# Side-chain edits in a minibinder against a bacterial CYTH domain protein

The target was a bacterial CYTH domain-containing protein, possibly one domain of a longer chain. Its site was a patch of β-strands rich in aliphatic and aromatic side chains, bordered by loops and a helix.

Target sequence: MGLEIERRFLVTDDGWTSHAGPPQPLRQGYLASSAEGITVRMRLRGEDQAWLTLKASADPSGIARHEFEYGIPVSDAEDLWRLAPHRLEKIRYALDLPGGEWVVDCFAEANAPLVLAEVELTRADDALEIPAWCGREVTGQARWSNAVLASDPLQSWGAEERQLWGFR

Starting binder, 84 residues: MSRRSRERRERRESEPLSDAEELEVLREILREYADAYLSGAASDEELADLLAEGIDVVAEMFGMPRSDAAVIVRLVARAHVRER

The two are predicted to dock like this:
């Protein structure tokens, strides 16, 4: 259990691709959540690695989260994926960039063509150079969380919300 | 019902637990299950009672039907056994 320090950005062009490693397909199924922000999630990476994650939204502020993560057989994850009421698919690319652990997620299916960048920082006070291909910062906005994107994907947004964020 | 199960129930009933404390209760139950399972000496009823206790915690904590909680708890309990 640890504290994650993460910044997130909309991606505006393909300038990140020259830094990208191999694609990692991810399927994430959200099996349950509560009003208090508790989640049960499975994740399948490619065809051969799977996890079940139990998260508790920690305190009244909602800043700290506690989680337990367990490796599970791929066959169990496939069954959980089929049963999950809310599901999300994306391809993740790790980037060879300084300043932190950078990834770009290219969302598929109901969230296509959304592309988000994330950087996990090792220290909160380190200077971070934001690449030119990063657009608007969306750090901490629930709209852009994976759980909310799974339950209310881009395809389901009203025209007013899509226009707000520059989607058609 | 074991002494540990009774003490856990009393702790949970005497005052509200935070979500983090509830997850730790679940962790205690799953550790006890794995120990009992690997001992080779636990009865089927004892193992089932521990699973039922975990199912109650997950169902309450995540606001889900017991049938869904049972799927989750059985998977997590199996993972605890495997990781020992």
């Amino acid at each position: 259990m640890g504290l994650e320090i993460e910044r997130r950005f909309l991606v505006t062009d393909d300038g990140w691709t020259s830094h990208a490693g191999p694609p990692q397909p991810l399927r994430q199924g959200y099996l349950a959540s509560s009003a208090e922000g508790i989640t049960v999630r499975m994740r399948l990476r490619g065809e051969d690695q799977a996890w079940l994650t139990l998260k508790a939204s920690a305190d009244p502020s909602g800043i700290a989260r506690h989680e337990f993560e367990y490796g599970i057989p791929v066959s169990d994850a496939e069954d959980l994926w089929r049963l999950a009421p809310h599901r999300l698919e994306k391809i993740r690319y790790a980037l060879d960039l300084p300043g932190g652990e950078w990834v770009v997620d290219c969302f598929a299916e109901a969230n296509a063509p959304l592309v988000l960048a994330e950087v996990e920082l090792t220290r909160a006070d380190d200077a971070l150079e934001i690449p030119a291909w990063c657009g608007r910062e969306v750090t901490g906005q629930a709209r852009w969380s994976n759980a909310v994107l799974a339950s209310d994907p881009l395809q389901s947004w009203g025209a007013e919300e899509r226009q707000l964020w520059g989607f058609r | 019902m074991s002494r540990r199960s009774r003490e856990r129930r009393e702790r949970r009933e005497s005052e509200p637990l935070s979500d983090a404390e509830e997850l730790e209760v679940l962790r205690e139950i799953l550790r006890e299950y794995a120990d009992a399972y690997l001992s080779g000496a636990a009865s089927d009823e004892e193992l089932a009672d521990l699973l039922a206790e975990g199912i109650d915690v997950v169902a309450e904590m995540f606001g889900m039907p017991r049938s869904d909680a049972a799927v989750i708890v059985r998977l997590v309990a199996r993972a605890h056994v495997r990781e020992r």

All structures and binding effects here were predictions, and experiments might show something different. Target residues are always labelled "target", and all others belong to the binder.

## Helices 2 and 3 against the target strands

The first variant was A20S/L23E. In helix 2, A20 grazed target A56 and H66, while L23 lay against target L54, A56 and F68. Swapped into the starting design, the pair left predicted binding about the same and was not kept. S20 made no lasting contact, and E23 rested on target H66 and F68. New contacts elsewhere, including L26 with target F68, may have offset the lost leucine packing.

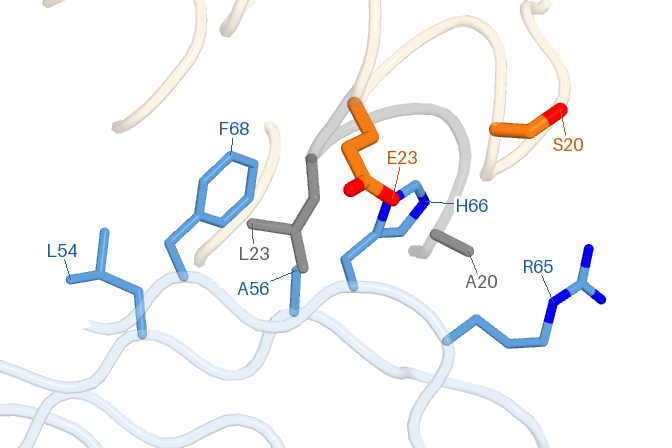
A20S/L23E near target L54, A56, H66 and F68, with old side chains gray, new ones orange and target residues blue. These views use one predicted model apiece and draw its polar contacts as dashes; a bond that most other predictions lack is treated as absent in the text.

R27W/M64H replaced a helix 2 arginine lying on target F68 and a loop methionine that brushed target A32. The variant looked like a far worse binder than the start in the prediction. It had no reliable docked structure, so neither edit could be singled out.

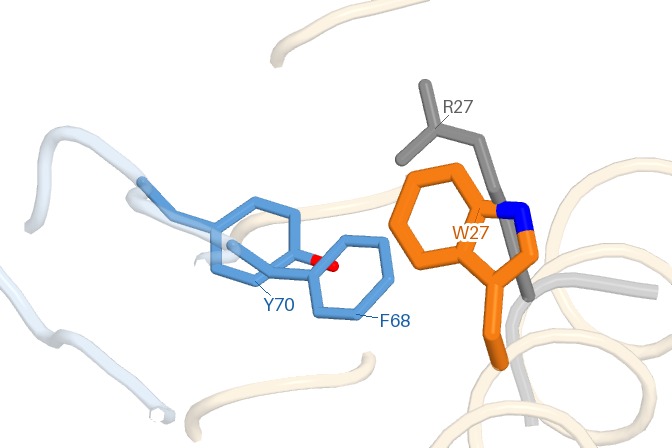
R27W beside target F68 and Y70.

F62Q/A79L changed F62 in helix 3, which touched target I38, V40 and L54, and A79 in helix 4, which touched target Y70. Applied to the start, it disfavored predicted binding. Its placement was uncertain. A polar amide may have suited the greasy patch poorly, or leucine may have crowded the tyrosine.

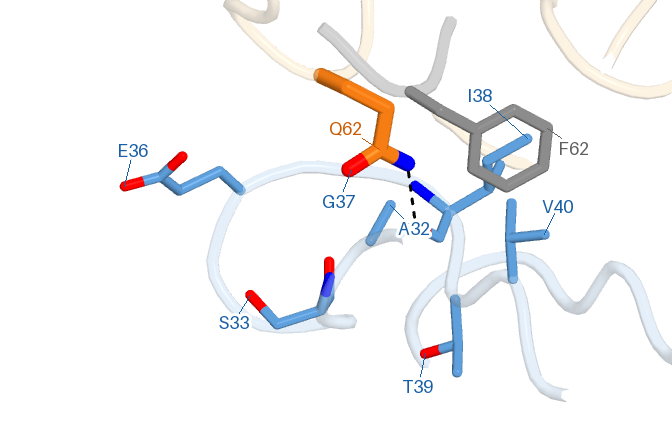
F62Q near target A32, I38, T39 and V40.

D19K/L23H altered helix 2 where D19 met target I38 and L23 met target L54, A56 and F68. Had these edits been made, binding would probably have been compromised relative to the start. No dependable complex emerged to show whether the charge reversal or the histidine mattered more.

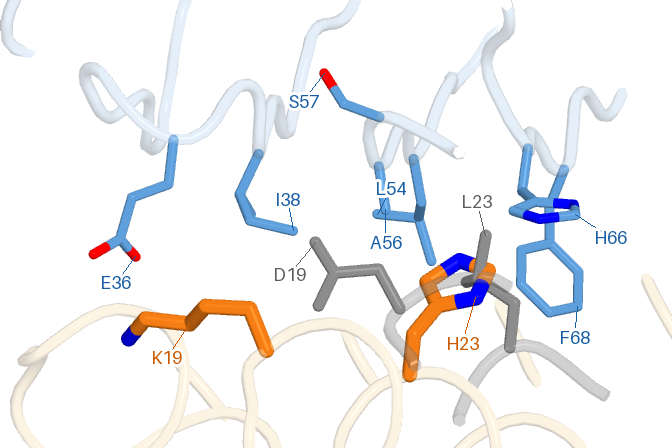
D19K/L23H near target I38, L54, A56 and F68.

## Helix 4 and helix 2 across the sheet

I72L rearranged a helix 4 side chain that sat on target V40. It was expected to weaken binding compared with the start. The bound arrangement was unresolved, but since the two residues are equal in size, the branching pattern probably mattered.

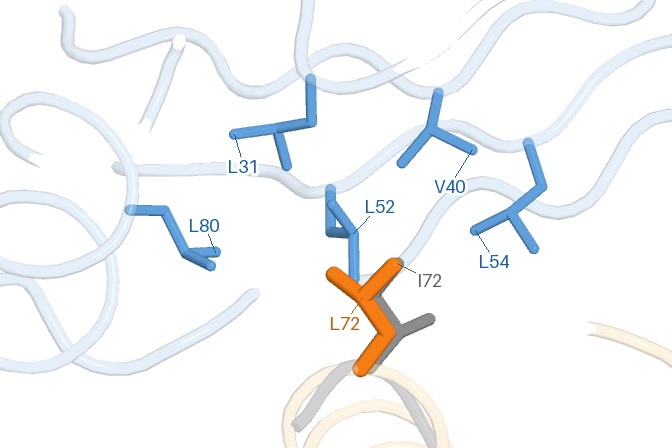
I72L among target L31, V40, L52, L54 and L80.

V76W/R82W replaced two helix 4 residues: V76 touched target Y70, and R82 hydrogen-bonded to the backbone of target G71. Swapped into the start, the pair severely impaired predicted binding. It could not be placed with confidence. Crowding at position 76 was plausible, though the lost hydrogen bond could also have contributed.

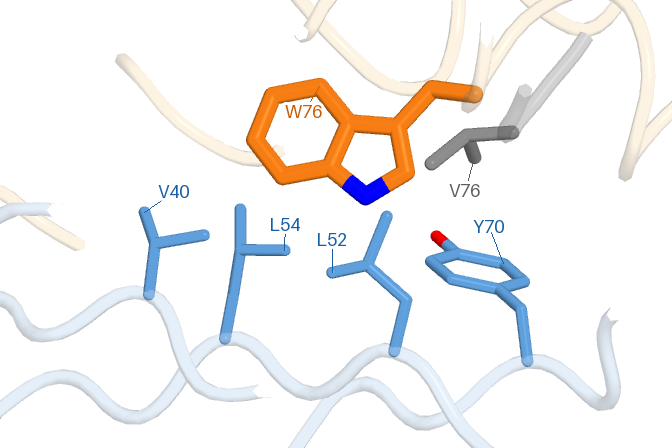
V76W near target V40, L52, L54 and Y70.

I72Y put a phenol ring where isoleucine had met target V40. This variant was predicted to be a much worse binder than the start. It gave no trustworthy contacts, but together with I72L it suggested a space selective for both shape and size.

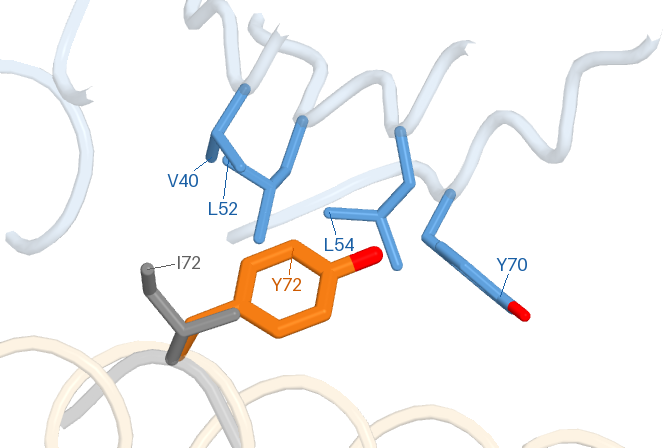
I72Y laid onto the earlier design's pose, with target V40, L52, L54 and Y70.

L23K gave a positive charge to the position facing target L54, A56 and F68. Applied to the start, it disfavored modelled binding, and no clear binding mode emerged. Glutamate had been tolerated here alongside A20S, so charge alone was an unlikely explanation. Lysine's length or the sign of its charge may have mattered.

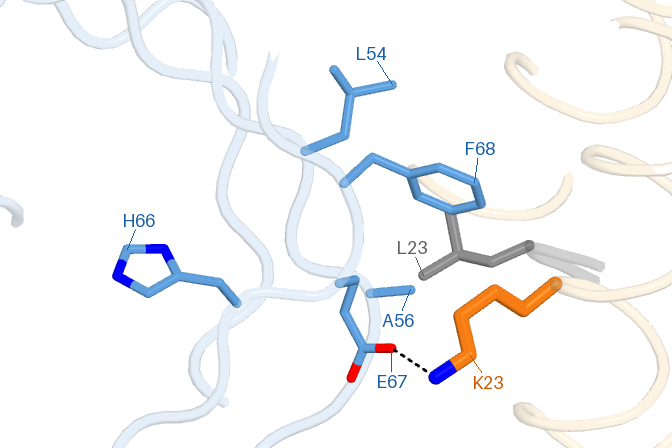
L23K near target L54, A56, H66, E67 and F68.

Y37R/H80E changed Y37 in helix 2, which had no stable target contact, and H80 in helix 4, which leaned on and hydrogen-bonded to target Y70. Had both edits been made, binding would probably have been greatly improved, and this became the best design so far. R37 stayed out of steady contact, E80 kept the hydrogen bond, and D19 gained contact with target A56 and a hydrogen bond to target S57. A carboxylate is a good acceptor for a tyrosine hydroxyl, but neither edit was tried alone, so the credit belonged to the pair.

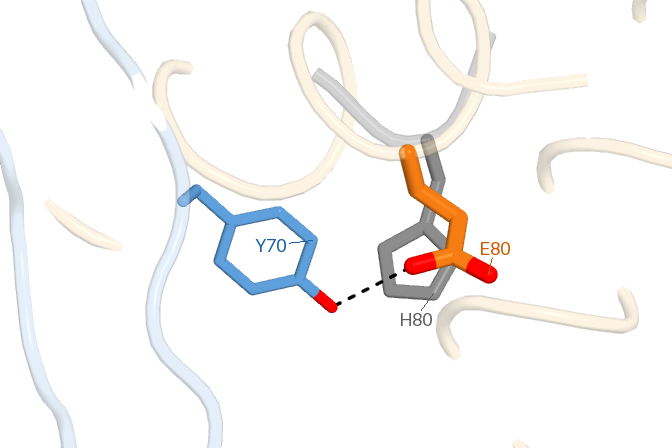
H80E beside target Y70.

## Around target L54, F68 and Y70

L26F/F62L was built on Y37R/H80E, where L26 in helix 2 touched target F68 and F62 covered target A32, I38, T39, V40 and L54. In the prediction, it looked like a far worse binder than the best design so far. F26 met target L54 instead, L62 no longer reached target T39 or L54, and D19 lost its hydrogen bond. Moving the ring between helices apparently failed to preserve the fit.

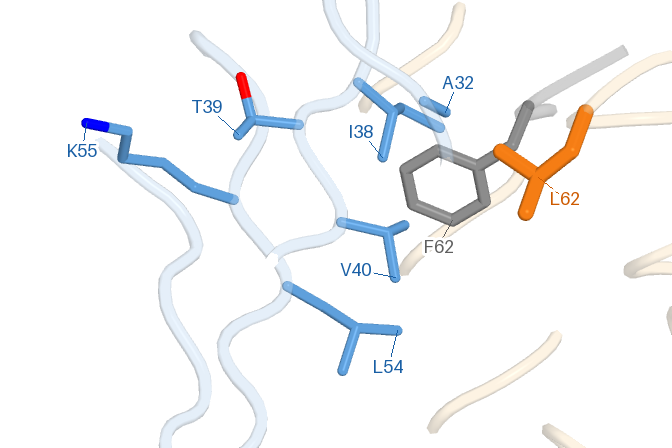
F62L among target A32, I38, T39, V40 and L54.

L26R replaced the same leucine on target F68. Applied to the best design so far, it strongly disfavored computed binding. No convincing complex was found, though burying a large charged group beside target L54 and F68 would likely be costly.

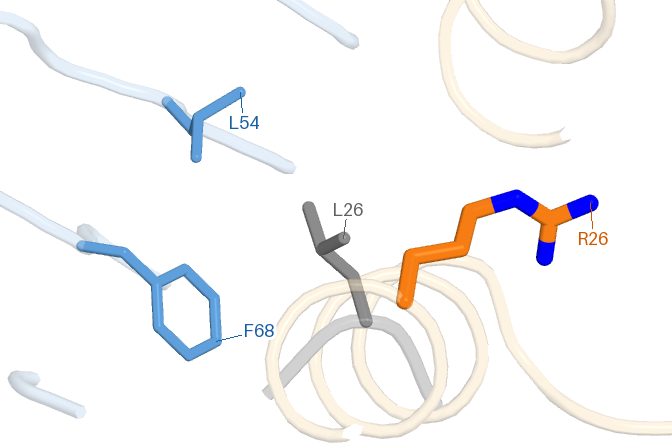
L26R beside target L54 and F68.

V76A trimmed a valine that by then touched target L52 and Y70. The edit was expected to improve binding and was carried forward. A76 retained only the contact with target Y70, so added packing did not explain the gain. Alanine favors helices more than valine does and may also have eased crowding, consistent with the tryptophan variant.

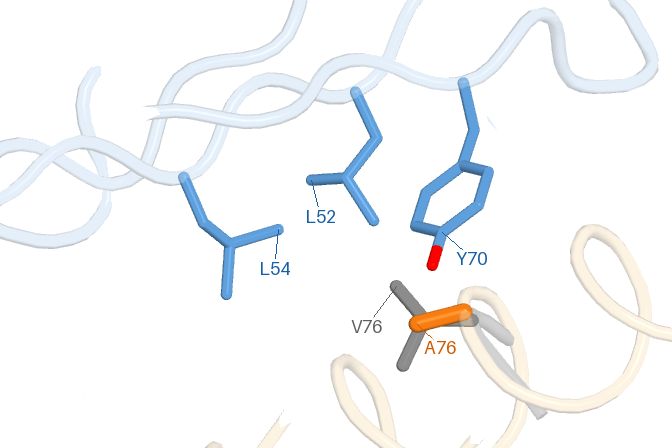
V76A near target L52, L54 and Y70.

## The loops and helix bordering the site

D19Y replaced the aspartate that touched target I38 and A56 and hydrogen-bonded to target S57. Swapped into the best design so far, it sharply impaired predicted binding. Y19 lay against target E36 and I38 and lost the hydrogen bond, which suggested that the short carboxylate had helped anchor helix 2 to the loop.

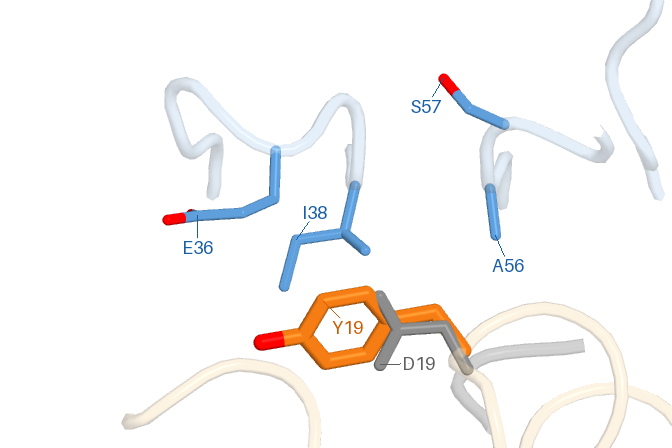
D19Y near target E36, I38, A56 and S57.

L23W enlarged a leucine nestled among target L54, A56, H66, E67 and F68. The modelled variant looked like a far worse binder than the best design so far. Its position on the target was unclear, but the indole may have been too bulky.

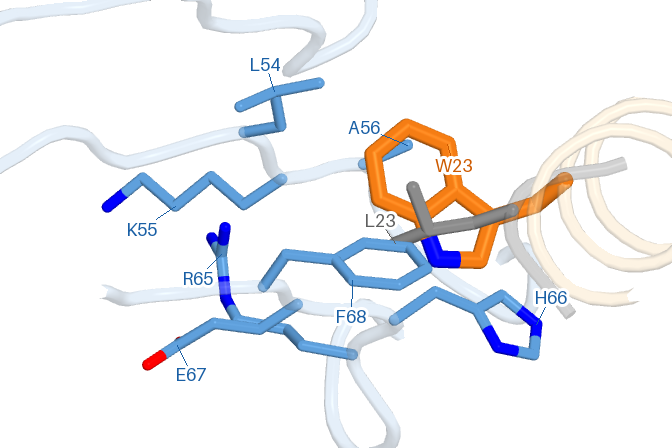
L23W among target L54, A56, H66, E67 and F68.

L75I shifted the branch point of a helix 4 residue resting on target D76 and L80, both in the bordering helix. Applied to the best design so far, it favored predicted binding and was kept. I75 held both contacts and added target I72, while the binder's own I72 gained target L31. The β-branched shape seemed to fit this corner more closely.

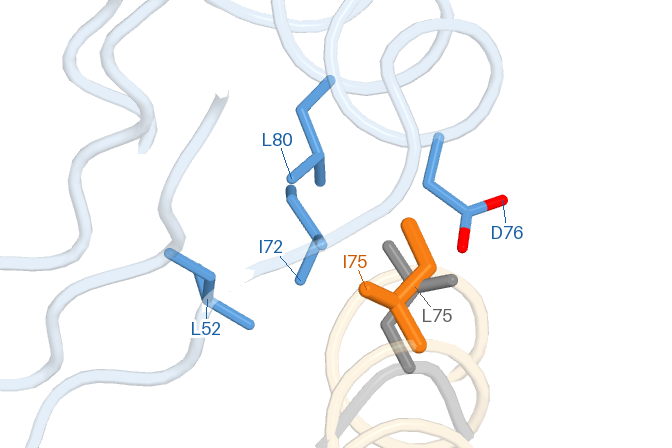
L75I near target L52, I72, D76 and L80.

L23Y replaced the leucine then contacting target L54, K55, A56, H66, E67 and F68. Had it been made in the best design so far, binding would probably have been badly compromised. Y23 kept those neighbors and hydrogen-bonded to the backbone of target L54 and A56. However, D19 lost target I38, L30 lost target Y70 and M61 lost target A56, so the ring may have gained its local bonds at the expense of the wider fit.

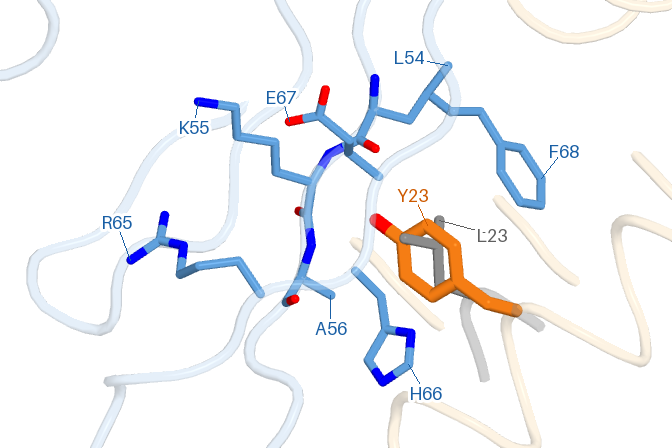
L23Y among target L54, K55, A56, H66 and F68.

R82L removed the charge from a residue near the end of helix 4, now resting on target P73. It was expected to leave binding about as it was and was not kept. L82 made no persistent contact, suggesting that the arginine had contributed little.

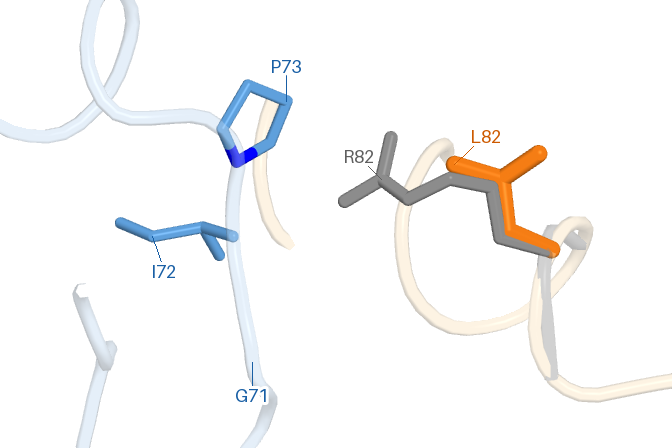
R82L near target G71, I72 and P73.

## What the target wanted from a binder

The best design overall carried Y37R/L75I/V76A/H80E and was predicted to bind far better than the start, with a confidently modelled interface.

Final sequence: MSRRSRERRERRESEPLSDAEELEVLREILREYADARLSGAASDEELADLLAEGIDVVAEMFGMPRSDAAVIVRIAARAEVRER

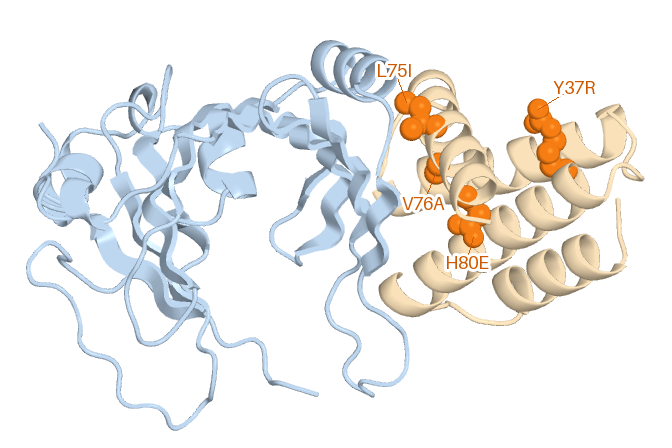
The final complex, with the target pale blue, the binder pale orange and the side chains changed by Y37R/L75I/V76A/H80E as orange spheres.

The predictions favored a closely fitted hydrophobic center: leucines at 23 and 26 against target F68, phenylalanine at 62 over target I38, V40 and L54, and isoleucines at 72 and 75. Around target Y70, they favored a small alanine at 76, with A79 retained and a hydrogen-bonding glutamate at 80, introduced together with R37. At the rim, D19 hydrogen-bonded to target S57 and the unvaried R78 formed a salt bridge with target D76, while position 82 tolerated leucine.

The predictions argued against large aromatics at 19, 23 and 72, lysine at 23, arginine at 26 and even leucine at 72. Less certainly, because they came in paired edits, they also disfavored tryptophan at 27 or 76 and removal of the ring at 62. Overall, they favored matching side-chain shape to the surface over adding bulk.